Scientist: The target is the DUF2591 domain-containing protein from Aliikangiella coralliicola: MGGLVMSYTQEQLEAMSDYEINRLVADNENVDYDIFHHIDAECTIHDVNDQSEINYCNNPAQIMPIALGSRIGSAWSYFEGISDYWKAKGSTQRKPGPFVRFESISKDDPYRAICIVYLLMQGDE

The starting minibinder is: GLSDEEKAAFILEMFEEWEDEFVAALQNPAARQLIKQRLEDMLSPEMAERVLEVMEERVRERLAEQQ

Folding the sequences together gives this model.
Amino acid sequence: MGGLVMSYTQEQLEAMSDYEINRLVADNENVDYDIFHHIDAECTIHDVNDQSEINYCNNPAQIMPIALGSRIGSAWSYFEGISDYWKAKGSTQRKPGPFVRFESISKDDPYRAICIVYLLMQGDE
Amino acid sequence: GLSDEEKAAFILEMFEEWEDEFVAALQNPAARQLIKQRLEDMLSPEMAERVLEVMEERVRERLAEQQ
């Protein structure tokens, strides 16, 4: 699926703002949002249906359900011989693929780290 | 594949590793419903209910500790 899938390196994602990360997660989840422009601050995104702020990088209610679904999808592969996504939680390597330790990416921003791992997994698929 | 018991154990291991983050999410009713939905996608209805109850018990314990 070349050309149709956004693919970013870990370094590129780590350099992005929360706003850019939030947009990418929303895009991959097929969420429709409006962009609000702020004077002297990063833009924010808001769900088109109720205008509530979408902020995966800072909102466990928004990112943890996504993390559960994405990680468990890969967990079946771990017991069947592949565990690419679960390695972001531990240090085990079962086969080549994205491998990101949450501890090594963000010590102060666990939700953002989870967002980055999610995006790496989307690009690798 | 994996049995329901093996899947449940793996999910609970993930929950334990990210307990603070999951407990925070589970306090939100909409997020709780999404987590329940994900569990039901991965497990039998009976096992999904048992796993969710383990998670919910931990949330209740955390809220009681805050009192």
């Amino acid at each position: 699926m070349g050309g149709l899938v956004m693919s970013y390196t870990q370094e590129q994602l780590e350099a992005m703002s929360d706003y850019e990360i939030n947009r990418l997660v929303a895009d991959n989840e097929n969420v429709d949002y409006d962009i609000f422009h702020h004077i002297d601050a990063e833009c924010t995104i808001h769900d088109v249906n109720d205008q509530s702020e979408i902020n995966y990088c800072n909102n466990p209610a928004q990112i943890m359900p996504i993390a559960l679904g994405s990680r468990i999808g890969s967990a079946w592969s771990y017991f069947e011989g592949i565990s690419d996504y679960w390695k972001a939680k531990g240090s085990t390597q079962r086969k080549p693929g994205p491998f990101v330790r949450f501890e090594s990416i963000s010590k102060d921003d666990p939700y953002r780290a989870i967002c980055i791992v999610y995006l790496l997994m989307q690009g690798d698929e | 594949g994996l049995s329901d018991e093996e899947k449940a154990a793996f999910i609970l291991e993930m929950f334990e590793e990210w307990e603070d983050e999951f407990v925070a999410a589970l306090q939100n009713p909409a997020a709780r419903q999404l987590i329940k939905q994900r569990l039901e996608d991965m497990l039998s209805p009976e096992m999904a209910e048992r796993v969710l109850e383990v998670m919910e018990e931990r949330v209740r314990e955390r809220l009681a500790e805050q009192q």

Colleague: All structures and binding changes here are computed predictions, not laboratory measurements.

Scientist: What does L34F+M42L do to the binder?

Colleague: It is predicted to destabilize the complex severely. In the binder's second helix, L34 rests on target P65, and M42 on target L68, I72 and W76. The mutant has no reliable placement, so its contacts can't explain the loss. The starting design remains the incumbent.

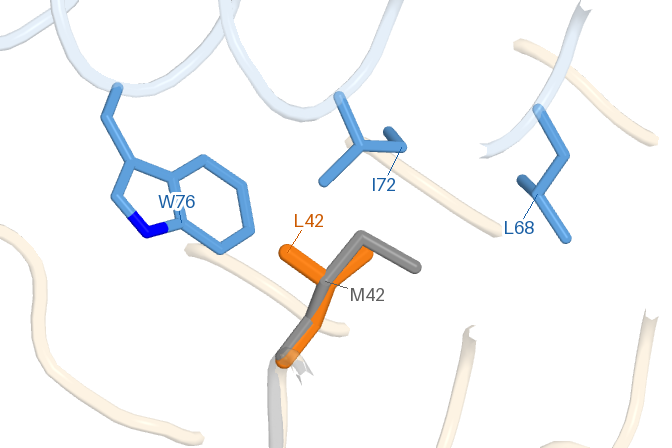
M42L laid onto the earlier pose near target L68, I72 and W76, with the old side chain gray, the new one orange and target residues blue. Here and below, any dashes link polar atoms that lie close in one sampled model; a bond that most other predictions lack is treated as absent in the text.

Scientist: How about E21Q+R38V?

Colleague: The modelled interaction gets stronger, and this becomes the incumbent. In the first helix, E21 touches target M64 and Y111; Q21 keeps those and adds W86 and P110. V38, in the second helix, meets target L68 and G69 as arginine did. The pose shifts, bringing binder W18 against target M64, F79 and W86, while binder M42 leaves L68 and I72. Shedding charge beside largely nonpolar surfaces plausibly helps, though neither edit can take the credit alone.

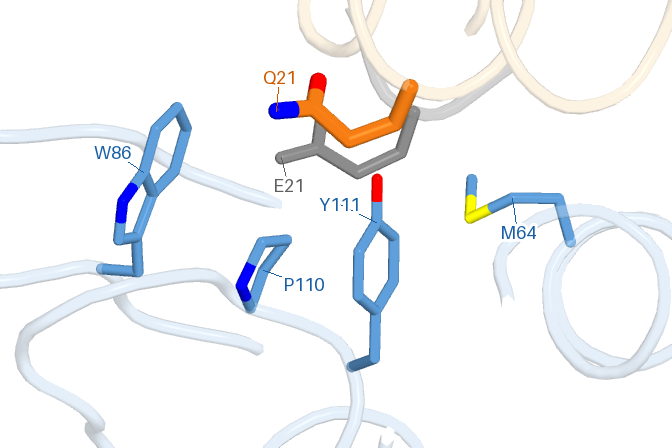
E21Q with target M64, W86, P110 and Y111.

Scientist: And Q21L+F22R on that background?

Colleague: That mutant is a far poorer predicted binder, with no dependable pose. Leucine removes the amide at 21, and arginine puts a charge where F22 lies against target M64 and L68. Burying that charge could be costly, but the two effects aren't separable.

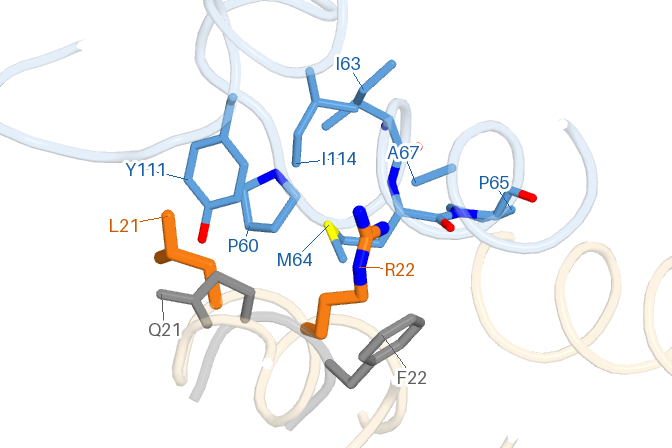
Q21L+F22R laid onto the earlier pose near target P60, M64, A67 and Y111.

Scientist: What happens with M42Q?

Colleague: It is predicted to improve binding, so it is carried forward. M42 touches only target W76 in the incumbent, whereas Q42 forms a hydrogen bond to target R71 in a loop. The amide can accept a bond from arginine, which apparently outweighs losing that packing and binder W18's contact with target F79.

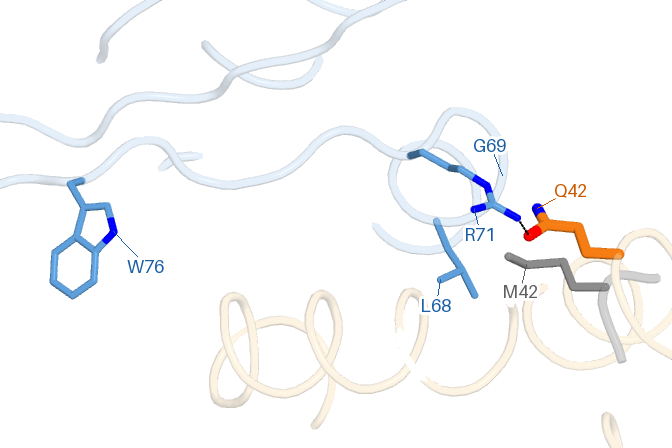
M42Q with target L68, G69, R71 and W76.

Scientist: What about Q21E+N28D?

Colleague: The pair is predicted to bind much more weakly. E21 still touches target M64, P110 and Y111, and D28, in the loop between the binder's helices, still touches target A61. Binder W18 loses target W86. The contacts change little for so large a drop, so I suspect the cost of placing acids against uncharged surface.

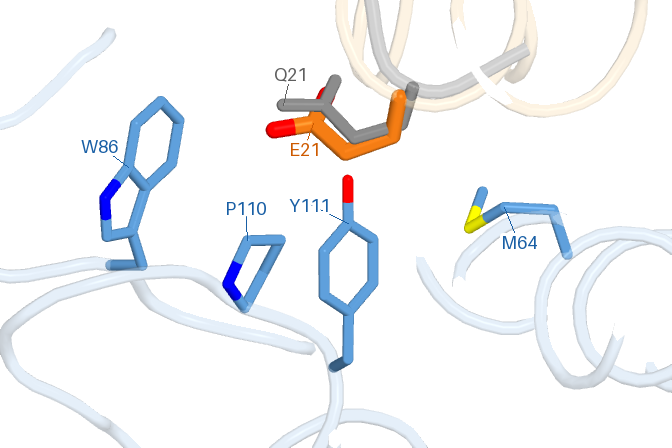
Q21E with target M64, W86, P110 and Y111.

Scientist: How does M14W+V38L fare?

Colleague: The modelled interaction gets far weaker, and the binder's position becomes uncertain. M14, in the first helix, fits against target A67, L68, R71 and I72, while V38 sits on L68 and G69. Both replacements are larger, so crowding at either site is possible.

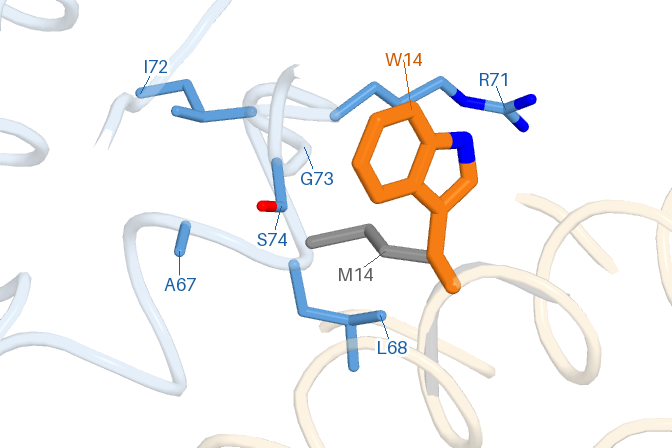
M14W laid onto the earlier pose near target A67, L68, R71 and I72.

Scientist: And Q21E+Q42K?

Colleague: This is predicted to impair binding greatly, leaving no trustworthy pose. The charge returns at 21, and lysine replaces the glutamine that bonds to target R71. Lysine can't accept that hydrogen bond and may repel the arginine, so either edit could contribute.

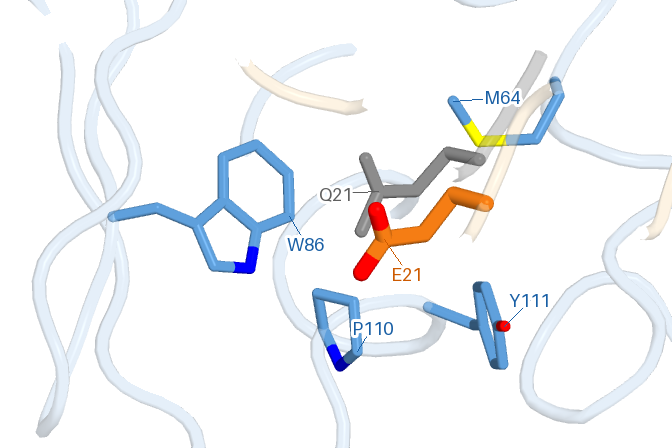
Q21E with target M64, W86, P110 and Y111.

Scientist: What does V38W do by itself?

Colleague: It is predicted to destabilize the complex sharply. The model can't place the mutant with confidence, but V38 faces target L68 and G69, and a glycine lets a partner come very close to the helix backbone. The original arginine is long but can bend away; a broad, rigid indole probably can't.

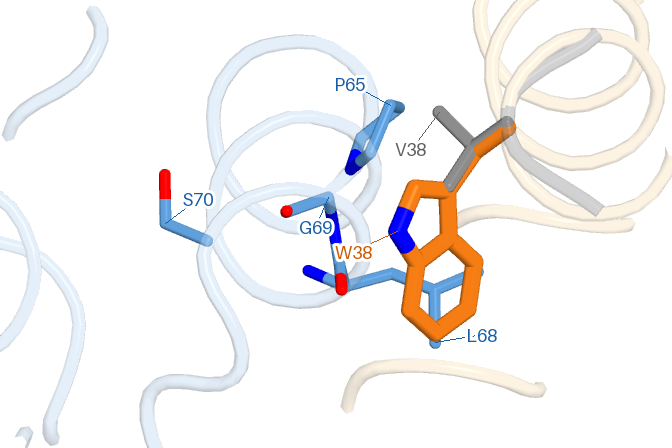
V38W laid onto the earlier pose near target P65, L68, G69 and S70.

Scientist: How about F22M?

Colleague: That is a poorer predicted binder. F22 spans target M64 and L68, while M22 reaches only M64. Methionine is still hydrophobic, but the flat ring seems to cover this stretch of helix better.

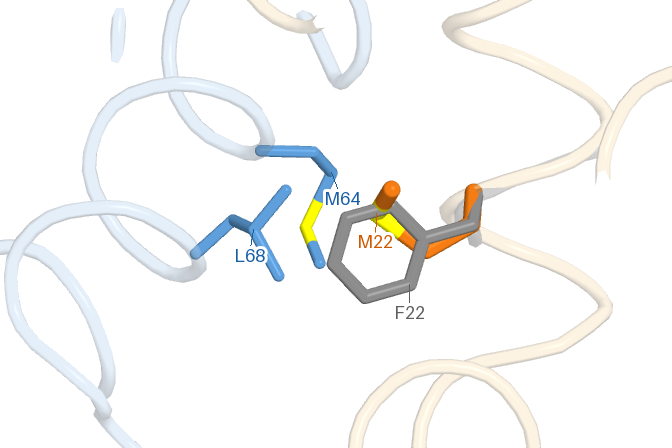
F22M with target M64 and L68.

Scientist: What comes of Q21E+A24K?

Colleague: The modelled interaction gets weaker. E21 retains target M64, P110 and Y111, and K24 touches target P60 as the alanine did, but neighboring binder A25 loses P60. The long lysine may disturb the close approach of these alanines, or the acid at 21 may be responsible.

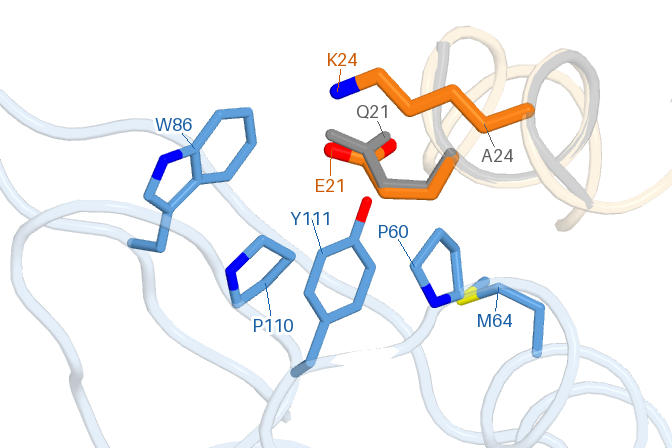
Q21E+A24K with target P60, M64, W86, P110 and Y111.

Scientist: And M14V+W18Y?

Colleague: They are predicted to impair binding severely. W18, in the first helix, nestles among target M64, G73, S74, W86, A88, P110 and I114, and makes a hydrogen bond to the backbone of I72. Y18 keeps only M64 and I114, without that bond. V14 holds target L68 and R71 but gives up A67 and I72, and binder V38 loses target G69. Tyrosine looks like a poor fit for the indole's pocket, although valine may share the blame.

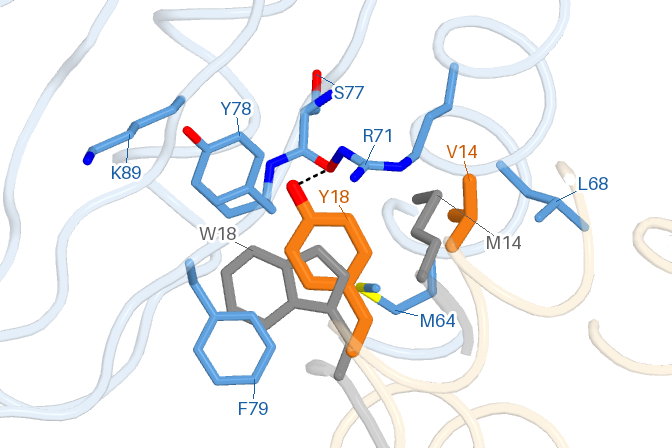
M14V+W18Y with target M64, L68, R71, S77, Y78, F79 and K89.

Scientist: What about F22Y+L34V?

Colleague: The mutant is predicted to bind more weakly. Y22 still meets target M64 and L68, and V34 still meets P65, but binder M14 comes away from target A67 and L68. The added hydroxyl or the shorter side chain at 34 may alter how the helices sit.

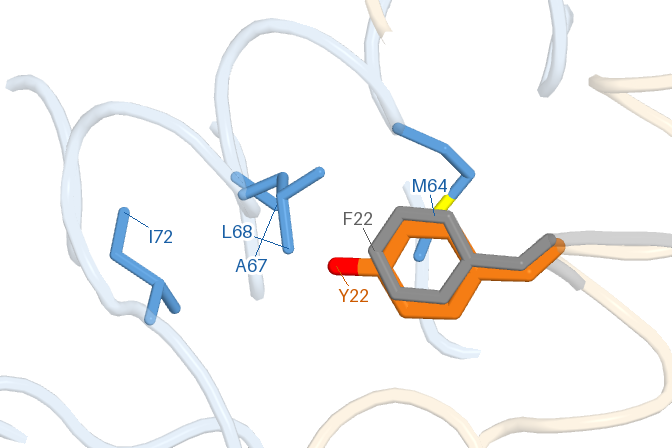
F22Y with target M64, A67, L68 and I72.

Scientist: How does M14L+L34M do?

Colleague: It is predicted to bind more tightly and becomes the incumbent. L14 touches target L68 and R71, dropping methionine's contacts with A67 and I72, and M34 rests on target P65 as leucine did. Both sites stay hydrophobic, but the contacts don't explain the gain or show which edit provides it.

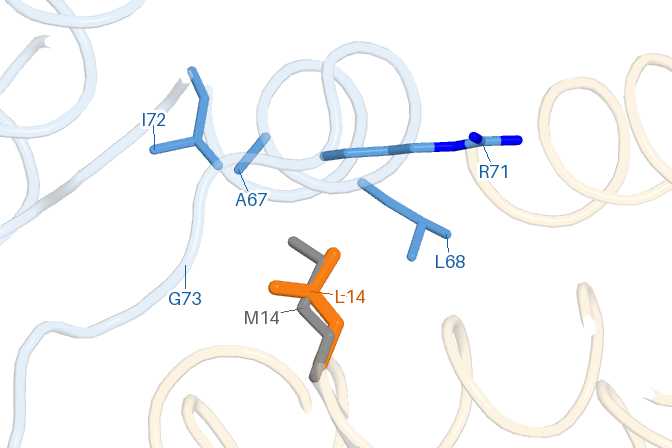
M14L with target A67, L68, R71, I72 and G73.

Scientist: And Q21R+M34K from there?

Colleague: That pair is a much poorer predicted binder, with no convincing placement. Q21 lies against target M64, W86, P110 and Y111, and M34 against P65. Both edits bring positive charge to mostly nonpolar surfaces, which probably repay little of the cost of losing water.

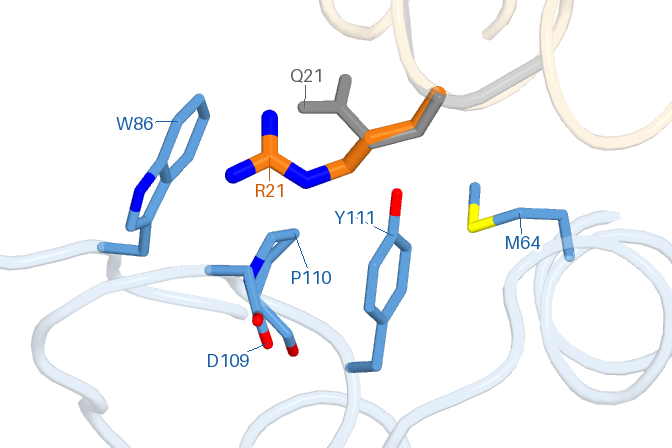
Q21R laid onto the earlier pose near target M64, W86, D109, P110 and Y111.

Scientist: What does F22Q do?

Colleague: It is predicted to destabilize the complex heavily, and the pose is no longer reliable. A polar amide replaces the ring covering target M64 and L68. Methionine costs less here, which suggests that this site needs hydrophobicity first and benefits from the ring's shape as well.

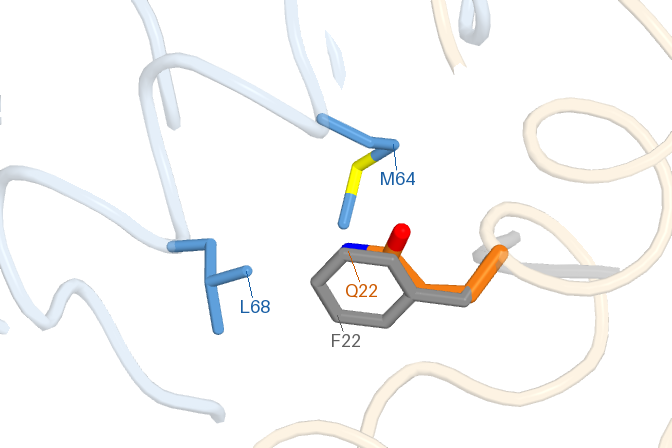
F22Q laid onto the earlier pose near target M64 and L68.

Scientist: How about I11E+Q21G?

Colleague: The modelled interaction gets much weaker, again without a credible pose. I11, in the first helix, only grazes target L68, and glutamate puts a charge there. Glycine removes the side chain that meets target M64, W86, P110 and Y111, and may also loosen the binder's helix. Either edit could matter.

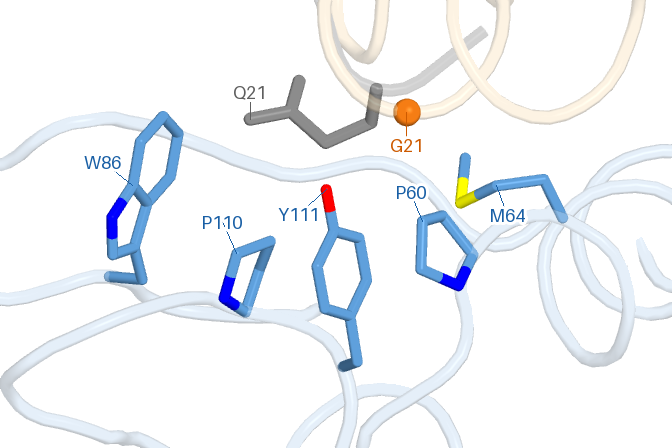
Q21G with target P60, M64, W86, P110 and Y111.

Scientist: Which design is best overall?

Colleague: The incumbent carrying M14L+E21Q+L34M+R38V+M42Q. It is a far better predicted binder than the start, and its interface is modelled with confidence. Its sequence is: GLSDEEKAAFILELFEEWEDQFVAALQNPAARQMIKQVLEDQLSPEMAERVLEVMEERVRERLAEQQ

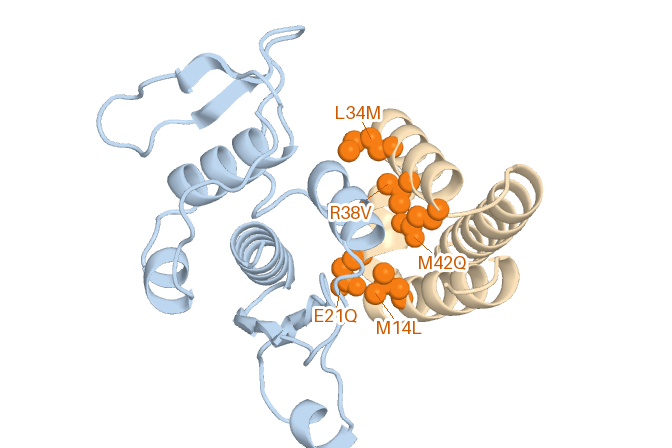
The final complex, with the target pale blue, the binder pale orange and the side chains that differ from the start as orange spheres.

Scientist: So what does this target want from a binder?

Colleague: The predictions favor a close hydrophobic fit along the target's helical surface from P60 to G69. Binder F22 covers target M64 and L68, and does better than methionine or glutamine. Tryptophan at binder 18 fills the neighboring pocket and bonds to the backbone of target I72. Around these, the best design has medium-sized nonpolar residues at 14, 34 and 35, a compact valine at 38, and alanines at 24, 25 and 31 against target P60 and A61.

The favored polar contacts are neutral glutamine at binder 21, beside target W86 and Y111, and glutamine at 42, bonding to target R71. Binder E17 also bonds to the backbone of target S74, though no edit tests it.

The clearest things to avoid are a bulky ring at 38 and a polar residue at 22. The predictions also lean against charge at 21 or 34, lysine at 42, tryptophan at 14 and tyrosine at 18, but those warnings come from paired edits and are less certain.